Tuning an antibody against a Fusarium H-type lectin domain protein

The surface this antibody covered was a long loop of small and acidic residues, bordered by a shorter loop and by strands bearing tyrosine, arginine and lysine side chains. It belonged to an H-type lectin domain-containing protein from Fusarium. All structures and outcomes described here were predicted by computation, and none was measured in an experiment.

Target sequence: MEVNAKTYSQGHFEGTVWDTKHGSIGEVEAGKGVITRYADGRPTRFTFKTKFDRPPRLQITPLFIDPKSASKQFWIYHLAPSGDQAVDESGFYLKCYGETGLSIQSEYFATAIYTVGDD

Starting antibody Fv: VH: QVQLQESGPGLVKPSETLSLTCTVSGFSISSYYLHWVRQAPGKGLEWLGVIDIRGDGFYNTPFTSRLTISVDTSKNQFSLKLSSVTAADTAVYYCARNDEGGLDHWGQGTLVTVSS VL: EIVLTQSPDFQSVTPKEKVTITCRASQSVGSRLHWYQQKPDQSPKLLIKHASTLESGIPSRFSGSGSGTDFTLTINSLEAEDAATYYCQQNFDFPKTFGQGTKLEIK

In silico complex, binder last:
Amino acid sequence: MEVNAKTYSQGHFEGTVWDTKHGSIGEVEAGKGVITRYADGRPTRFTFKTKFDRPPRLQITPLFIDPKSASKQFWIYHLAPSGDQAVDESGFYLKCYGETGLSIQSEYFATAIYTVGDD
Amino acid sequence: QVQLQESGPGLVKPSETLSLTCTVSGFSISSYYLHWVRQAPGKGLEWLGVIDIRGDGFYNTPFTSRLTISVDTSKNQFSLKLSSVTAADTAVYYCARNDEGGLDHWGQGTLVTVSS
Amino acid sequence: EIVLTQSPDFQSVTPKEKVTITCRASQSVGSRLHWYQQKPDQSPKLLIKHASTLESGIPSRFSGSGSGTDFTLTINSLEAEDAATYYCQQNFDFPKTFGQGTKLEIK
Repeated sequence: MEVNAKTYSQGHFEGTVWDTKHGSIGEVEAGKGVITRYADGRPTRFTFKTKFDRPPRLQITPLFIDPKSASKQFWIYHLAPSGDQAVDESGFYLKCYGETGLSIQSEYFATAIYTVGDD
Repeated sequence: QVQLQESGPGLVKPSETLSLTCTVSGFSISSYYLHWVRQAPGKGLEWLGVIDIRGDGFYNTPFTSRLTISVDTSKNQFSLKLSSVTAADTAVYYCARNDEGGLDHWGQGTLVTVSS
Repeated sequence: EIVLTQSPDFQSVTPKEKVTITCRASQSVGSRLHWYQQKPDQSPKLLIKHASTLESGIPSRFSGSGSGTDFTLTINSLEAEDAATYYCQQNFDFPKTFGQGTKLEIK
């Protein structure tokens, strides 16, 4: 399997997953954003630029921009605003708990593999 | 056997506080978002608010000053308190669970009448 | 706040006919739109989640479609038991909102 880039820019990547027998069998996107601990408890929405055919599998890596923020306790959850599914075909939600106003950079990698031939 | 059941007084006087409890069984209350929804007689559904799995309460805009939703995980219950009620607060009150989708399980509802 | 507008408000329908109910959102909700059925003196019942996913135990004559701002609930061969009020609900942002409802009656 190969990943063929469709779009590349600093901090963002979109591509297709390729199989020599089946051609394009999936899509990937890597990106980043800022998770904020809002006073009203709202989660942060991350929107994909890729139009996935279904909710992708998602990997999250929180990063600290400010060393002072790294010493603070926080929790990050995949939580939609009201308990709906946290990941959909157009994006996902992350909710930060901890001190109000904390901002945490997070990278993500989203992958969807679609149907690959019949058995 | 997911079940939710509302309980509380059916009659509340104007200006007092409406207090309801939702008792749940068949699931851990700390694993789901839990909602209150009401319906005035002959009217549509009105979302009141939700409590998330970490205890943050989120309330519909008209209710932000009057509504409190809380949870008691040891009793598998969550509660609604609505202060300073008027006749406009007469409704059937429902508790409901969200399981990564819509509200998939509802209580049977309890009518609360606000009357002097 | 996201306003959901359903159409029609009421519809009187003959059994076996196809019924279409629409829900329009004042801004995009992606696919986070759910449909409920409420029969007289009963709690609402989830029919369709995420615009088009049929909830377990719901008859296959019900289907949903749409994304973004325009959504449709379809009943492909109306049964007498489908006489009820139908609501759409968005779960994209706070506050959560319902449509005003569509009442279906049997002729």

The prefixes H: and L: mark the antibody's heavy and light chains, and residues without a prefix belong to the target. Numbering runs sequentially along each chain and follows no antibody scheme. A script chose the substitutions, and each variant was compared with the reference, the best design up to that point.

H:Y33F + L:N91R was far inferior to the starting design by the score. H:Tyr33 had rested against Leu79, Ser82 and Gly83 of the long loop, while L:Asn91 had hydrogen-bonded to Ser82 and Asp84. Phenylalanine removed only a hydroxyl, whereas arginine may have crowded a close polar fit. The variant could not be placed reliably on the target, however, and neither substitution could be singled out.

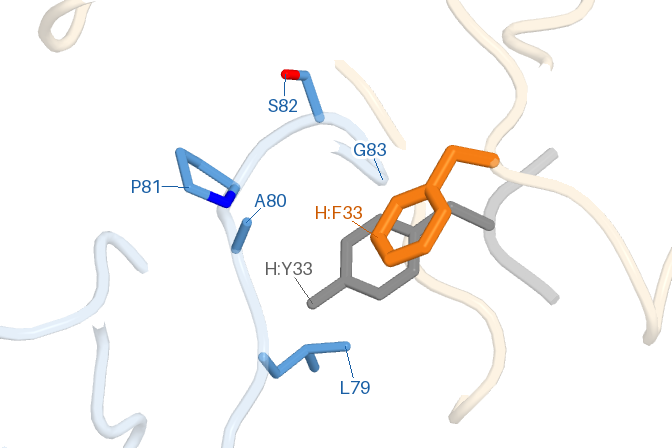
H:Y33F beside Leu79 through Gly83, with the old side chain in gray, the new one in orange and target residues in blue. Dashes in these pictures mark polar contacts in a single prediction; the text goes by what most predictions agree on, which may be fewer bonds.

H:N98T + L:F92V also proved far inferior. In the reference, H:Asn98 hydrogen-bonded to the Ser82 backbone, and L:Phe92 lay against Arg45 while its backbone bonded to Tyr93. Both replacements branch close to the main chain, and valine lacks the flat face that suits an arginine neighbor. Either change might have mattered, but no dependable complex was available to inspect.

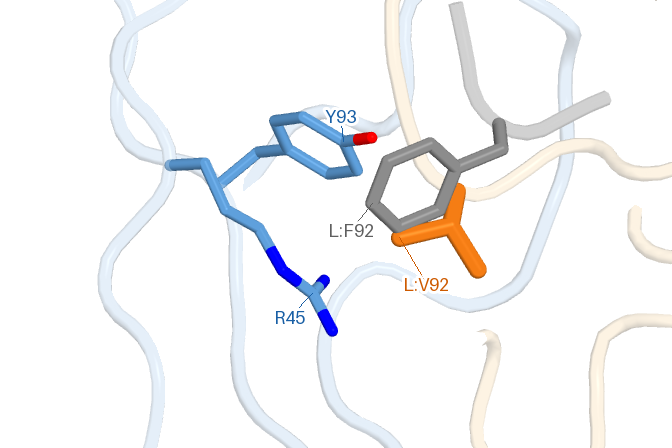
L:F92V with the target's Arg45 and Tyr93.

L:F94Y was superior by the score and became the reference. The phenylalanine had touched Arg42 and Pro81, spanning the two target loops. Tyrosine kept both contacts, added Pro43 and made a hydrogen bond to the Ser82 backbone. The hydroxyl probably supplied a polar anchor without spoiling the ring's fit. The gain came even though H:His35 lost its contacts with Ser82 and H:Tyr33 lost Leu79.

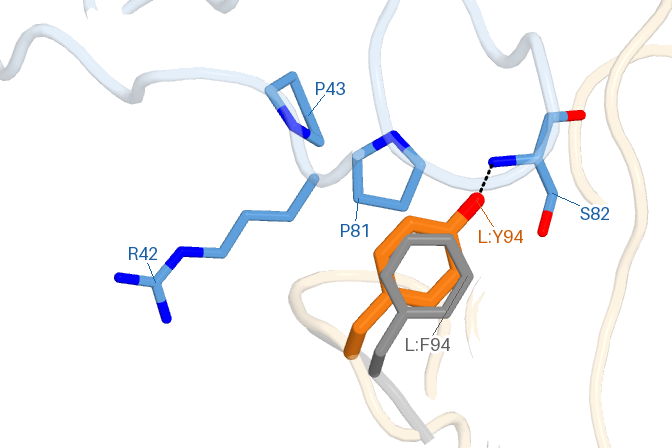
L:F94Y among Arg42, Pro43, Pro81 and Ser82.

H:R54L left the score about level and was not kept. The arginine had hydrogen-bonded to Tyr77 and leaned on Tyr97, whereas leucine settled against Tyr77, Leu79 and Lys95. Elsewhere, H:His35 regained Ser82, but H:Asp52 lost Tyr97 and H:Asp56 lost its salt bridge to Arg37. The gains and losses seemed to cancel, suggesting that this tyrosine-rich patch could accept either a polar or a hydrophobic partner.

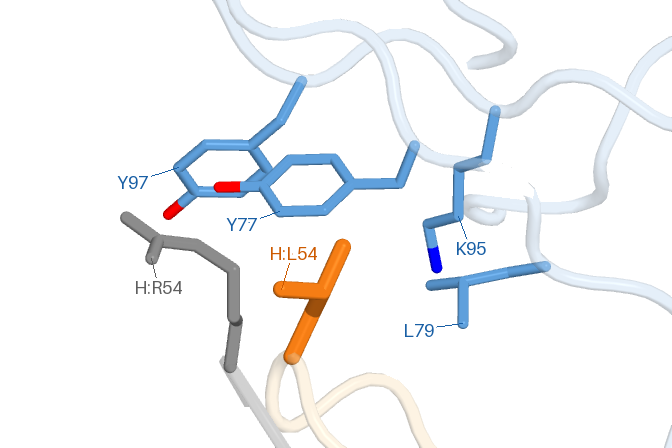
H:R54L with Tyr77, Leu79, Lys95 and Tyr97.

With L:R32N + L:Y94T, the design was far inferior by the score. L:Arg32 had formed salt bridges to Asp84 and Asp88, bonded to the Gln85 backbone and touched Tyr93. A short, neutral asparagine could hardly do all of that, and threonine lacked the ring and reach with which L:Tyr94 joined the two loops. Both losses were plausible causes, although the variant's position on the target was uncertain.

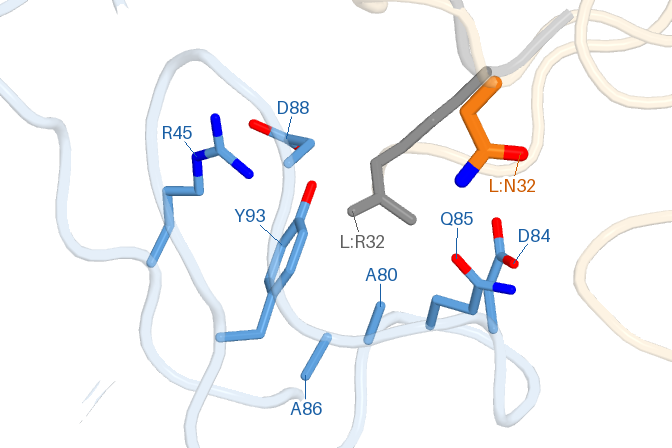
L:R32N overlaid on the reference pose, near Arg45, Asp84, Gln85, Asp88 and Tyr93.

L:R32F + L:D93Y came out far inferior as well, with no trustworthy binding geometry. L:Asp93 had only grazed Pro81, so it had little direct contact to lose, though a tyrosine there would need more room. Phenylalanine in place of L:Arg32 preserved bulk but removed the charge facing Asp84 and Asp88. Together with the preceding variant, this pointed to a need for the arginine without isolating it.

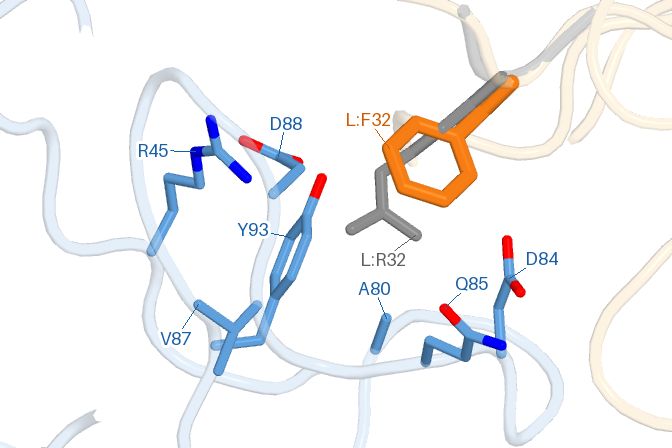
L:R32F overlaid on the reference pose, with Arg45, Asp84, Asp88 and Tyr93 among its neighbors.

By the score, H:D52Y + H:N98L was far inferior to the reference. H:Asp52 had paired with Lys95 and hydrogen-bonded to Tyr97, and H:Asn98 had sat against Ser82. Tyrosine took a negative charge away from a basic patch, and leucine offered nothing polar to the serine. The prediction gave no reliable arrangement, so these explanations rested on chemistry alone.

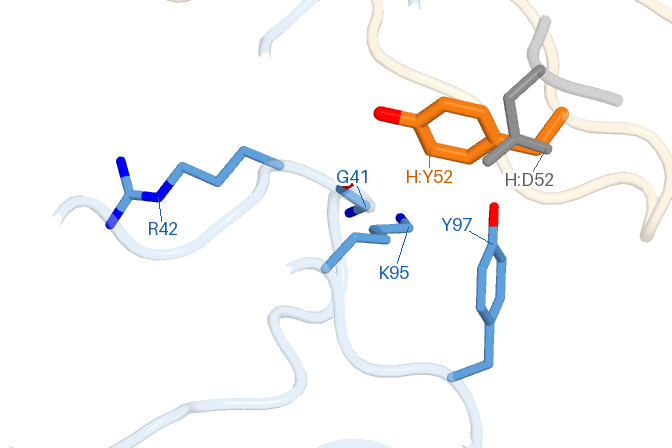
H:D52Y superimposed on the reference pose beside Gly41, Arg42, Lys95 and Tyr97.

H:N98S + H:E100K was superior, and both substitutions were carried forward. Where H:Asn98 had simply touched Ser82, the smaller serine hydrogen-bonded to its backbone. H:Glu100 had skimmed Asp84 and Gln85, and the lysine likewise only brushed Gly83 and Asp84, but reversing the charge near an acidic loop may have helped at a distance. L:Arg32 also gained a bond to the Ala86 backbone. The share owed to each substitution remained unknown.

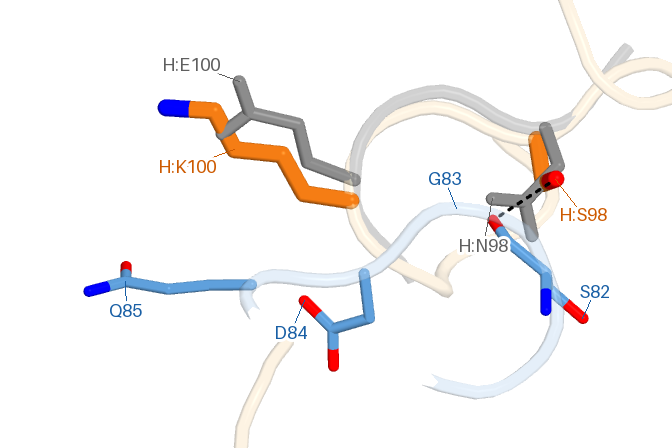
H:N98S + H:E100K alongside Ser82, Gly83, Asp84 and Gln85.

H:Y33F + H:G57T gave a design superior by the score, which took over as the reference. H:Phe33 retained the tyrosine's contacts with Ser82 and Gly83 and recovered Leu79, a suitable partner for a nonpolar ring. H:Gly57 had scarcely reached Asp40, while H:Thr57 formed a main-chain hydrogen bond with the backbone of Gly41, perhaps because threonine restrained the local conformation. Either could have produced the gain. The result also cast suspicion on L:N91R in the first variant, although the surrounding sequence had since changed.

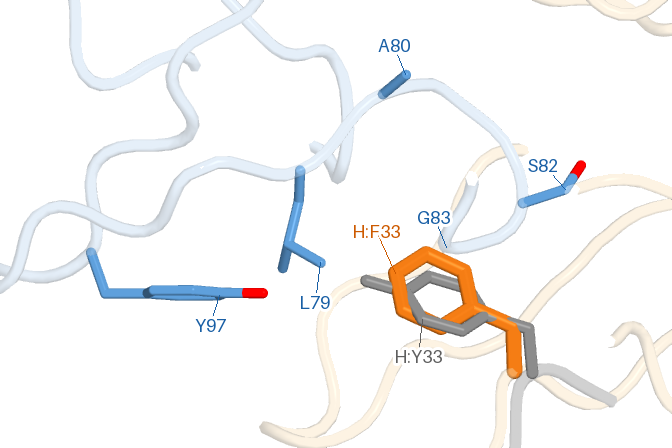
H:Y33F with Leu79, Ala80, Ser82, Gly83 and Tyr97.

H:G101R + L:S31G was far inferior to this reference and yielded no credible complex. H:Gly101 had lightly touched Pro81 through Asp84, and L:Ser31 had only just reached Glu89, so lost contacts did not explain the drop. Arginine may not have fitted where glycine left room for the target loop, or the new glycine may have loosened the antibody loop carrying L:Arg32.

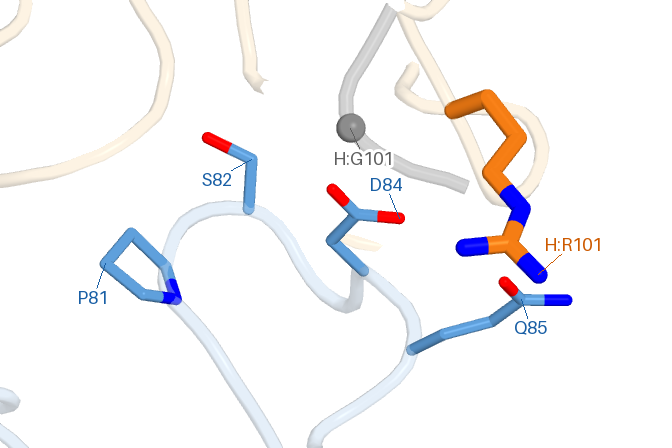
H:G101R laid over the reference pose near Pro81, Ser82, Asp84 and Gln85.

The pair H:F33I + L:Y94W was likewise far inferior by the score. Isoleucine removed the ring that had covered Leu79, Ser82 and Gly83. Tryptophan remained aromatic, but it brought more bulk to the space by Arg42, Pro43 and Pro81 and had no hydroxyl to offer Ser82. A poor fit at either site was possible, and the modelled placement was too doubtful to distinguish them.

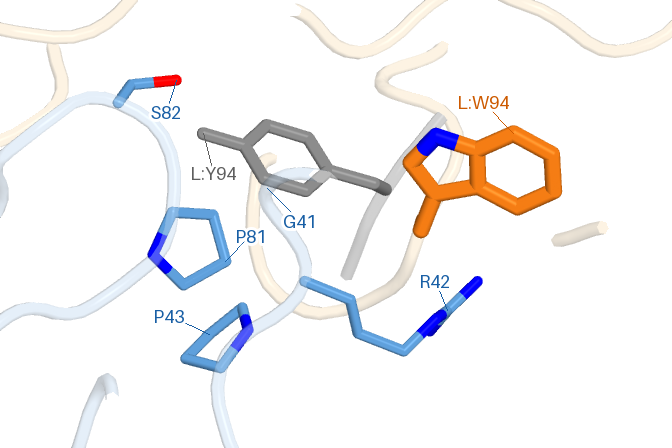
L:Y94W overlaid on the reference pose among Gly41, Arg42, Pro43, Pro81 and Ser82.

H:F33Q + L:N91W produced another far inferior design, again without a dependable pose. Glutamine replaced the ring beside Leu79 with a flexible polar chain. L:Asn91 had hydrogen-bonded to Ser82 and the Pro81 backbone, a close fit that tryptophan was unlikely to reproduce. Like arginine earlier, it may have been too large, though neither was tested alone.

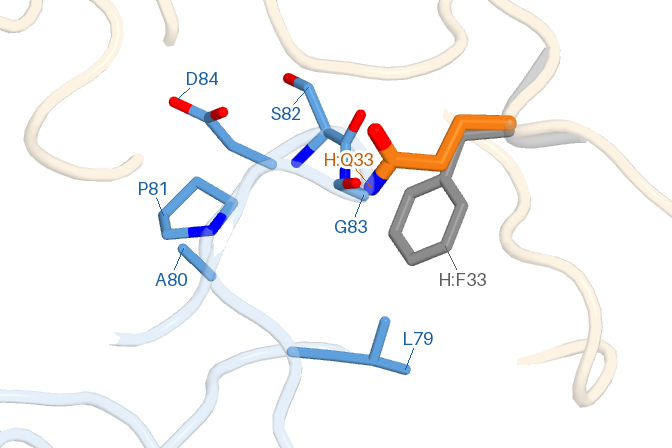
H:F33Q superimposed on the reference pose beside Leu79 through Asp84.

L:H50K + L:F92E was far inferior by the score. L:His50 had hydrogen-bonded to Asp84 and rested against it, whereas lysine made only glancing contact despite its complementary charge. L:Glu92 kept the backbone bond to Tyr93 and added further contact there, but it lost the phenylalanine's packing on Arg45 and put a negative charge near Asp88. The salt bridge from L:Arg32 to Asp84 also disappeared. Repulsion and a disturbed polar network probably outweighed the new contacts.

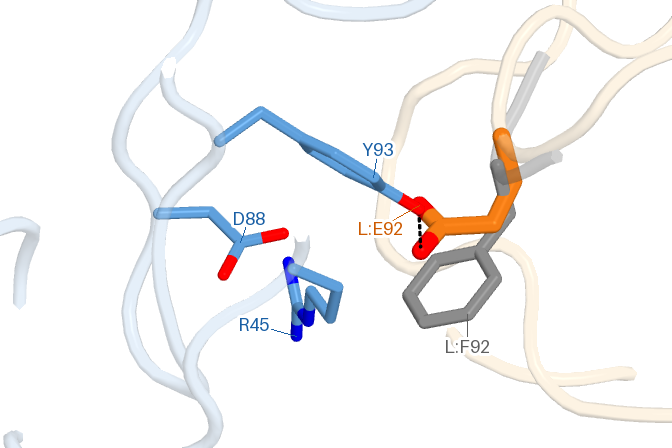
L:F92E with Arg45, Asp88 and Tyr93.

On its own, H:F33L was far inferior to the reference. Phenylalanine had spanned Leu79, Ser82 and Gly83, but leucine reached only Gly83. The effects spread, too: some new hydrogen bonds appeared, while H:His35 lost Ser82 and L:Arg32 lost its salt bridge to Asp84. This isolated substitution suggested that hydrophobicity was not enough and that the loop needed a broad, flat ring, consistent with the isoleucine and glutamine variants.

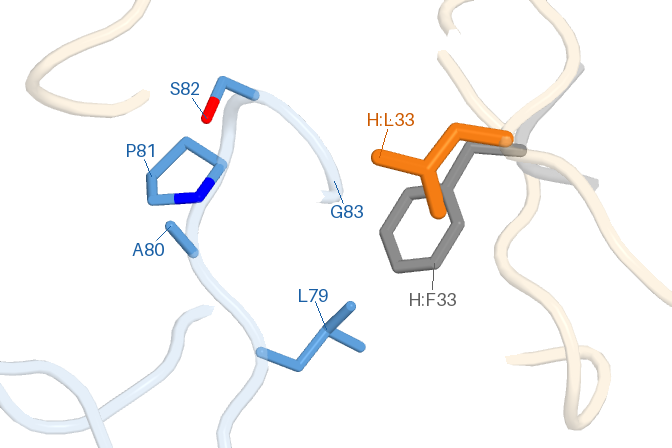
H:F33L next to Leu79, Ala80, Pro81, Ser82 and Gly83.

The best design overall carried H:Y33F + H:G57T + H:N98S + H:E100K + L:F94Y. It was far superior to the start by the score, and its interface was predicted with confidence.

Final antibody Fv: VH: QVQLQESGPGLVKPSETLSLTCTVSGFSISSYFLHWVRQAPGKGLEWLGVIDIRGDTFYNTPFTSRLTISVDTSKNQFSLKLSSVTAADTAVYYCARSDKGGLDHWGQGTLVTVSS VL: EIVLTQSPDFQSVTPKEKVTITCRASQSVGSRLHWYQQKPDQSPKLLIKHASTLESGIPSRFSGSGSGTDFTLTINSLEAEDAATYYCQQNFDYPKTFGQGTKLEIK

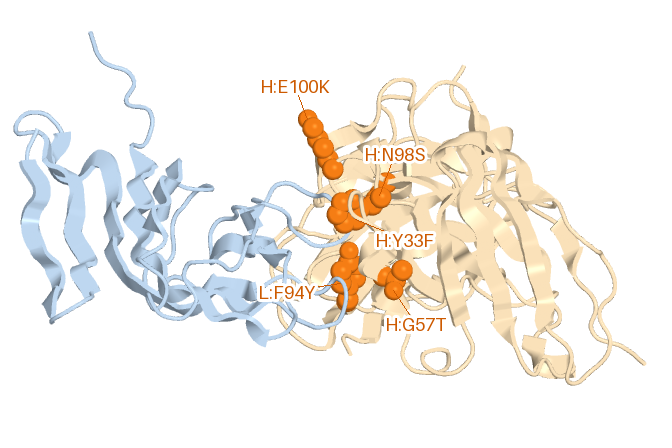
The whole final complex, with the target in pale blue, the antibody in pale orange and side chains that differ from the start as orange spheres.

The predictions favored a binder that enclosed the target's long loop with aromatic rings and compact polar groups. The rings were H:Phe33 over Leu79, Ser82 and Gly83, L:Tyr94 between the two loops, and L:Phe92 against neighboring Arg45. H:Ser98 and L:Asn91 supplied hydrogen bonds around Ser82, while L:Arg32 and L:His50 engaged the loop's acidic stretch, with H:Lys100 nearby. Beside the loop, H:Asp56 paired with Arg37 and Lys95, H:Asp52 bonded to Tyr97, and the H:Thr57 backbone met Gly41. Position H:54 accepted arginine or leucine.

The clearest thing to avoid was losing the ring at H:33. Paired substitutions also argued, less directly, against large side chains at L:91 and H:101, removing the charge at L:32 or H:52, resizing L:Tyr94, and placing an acid near Asp88. The favored designs kept their existing rings and added hydrogen bonds to the target's backbone.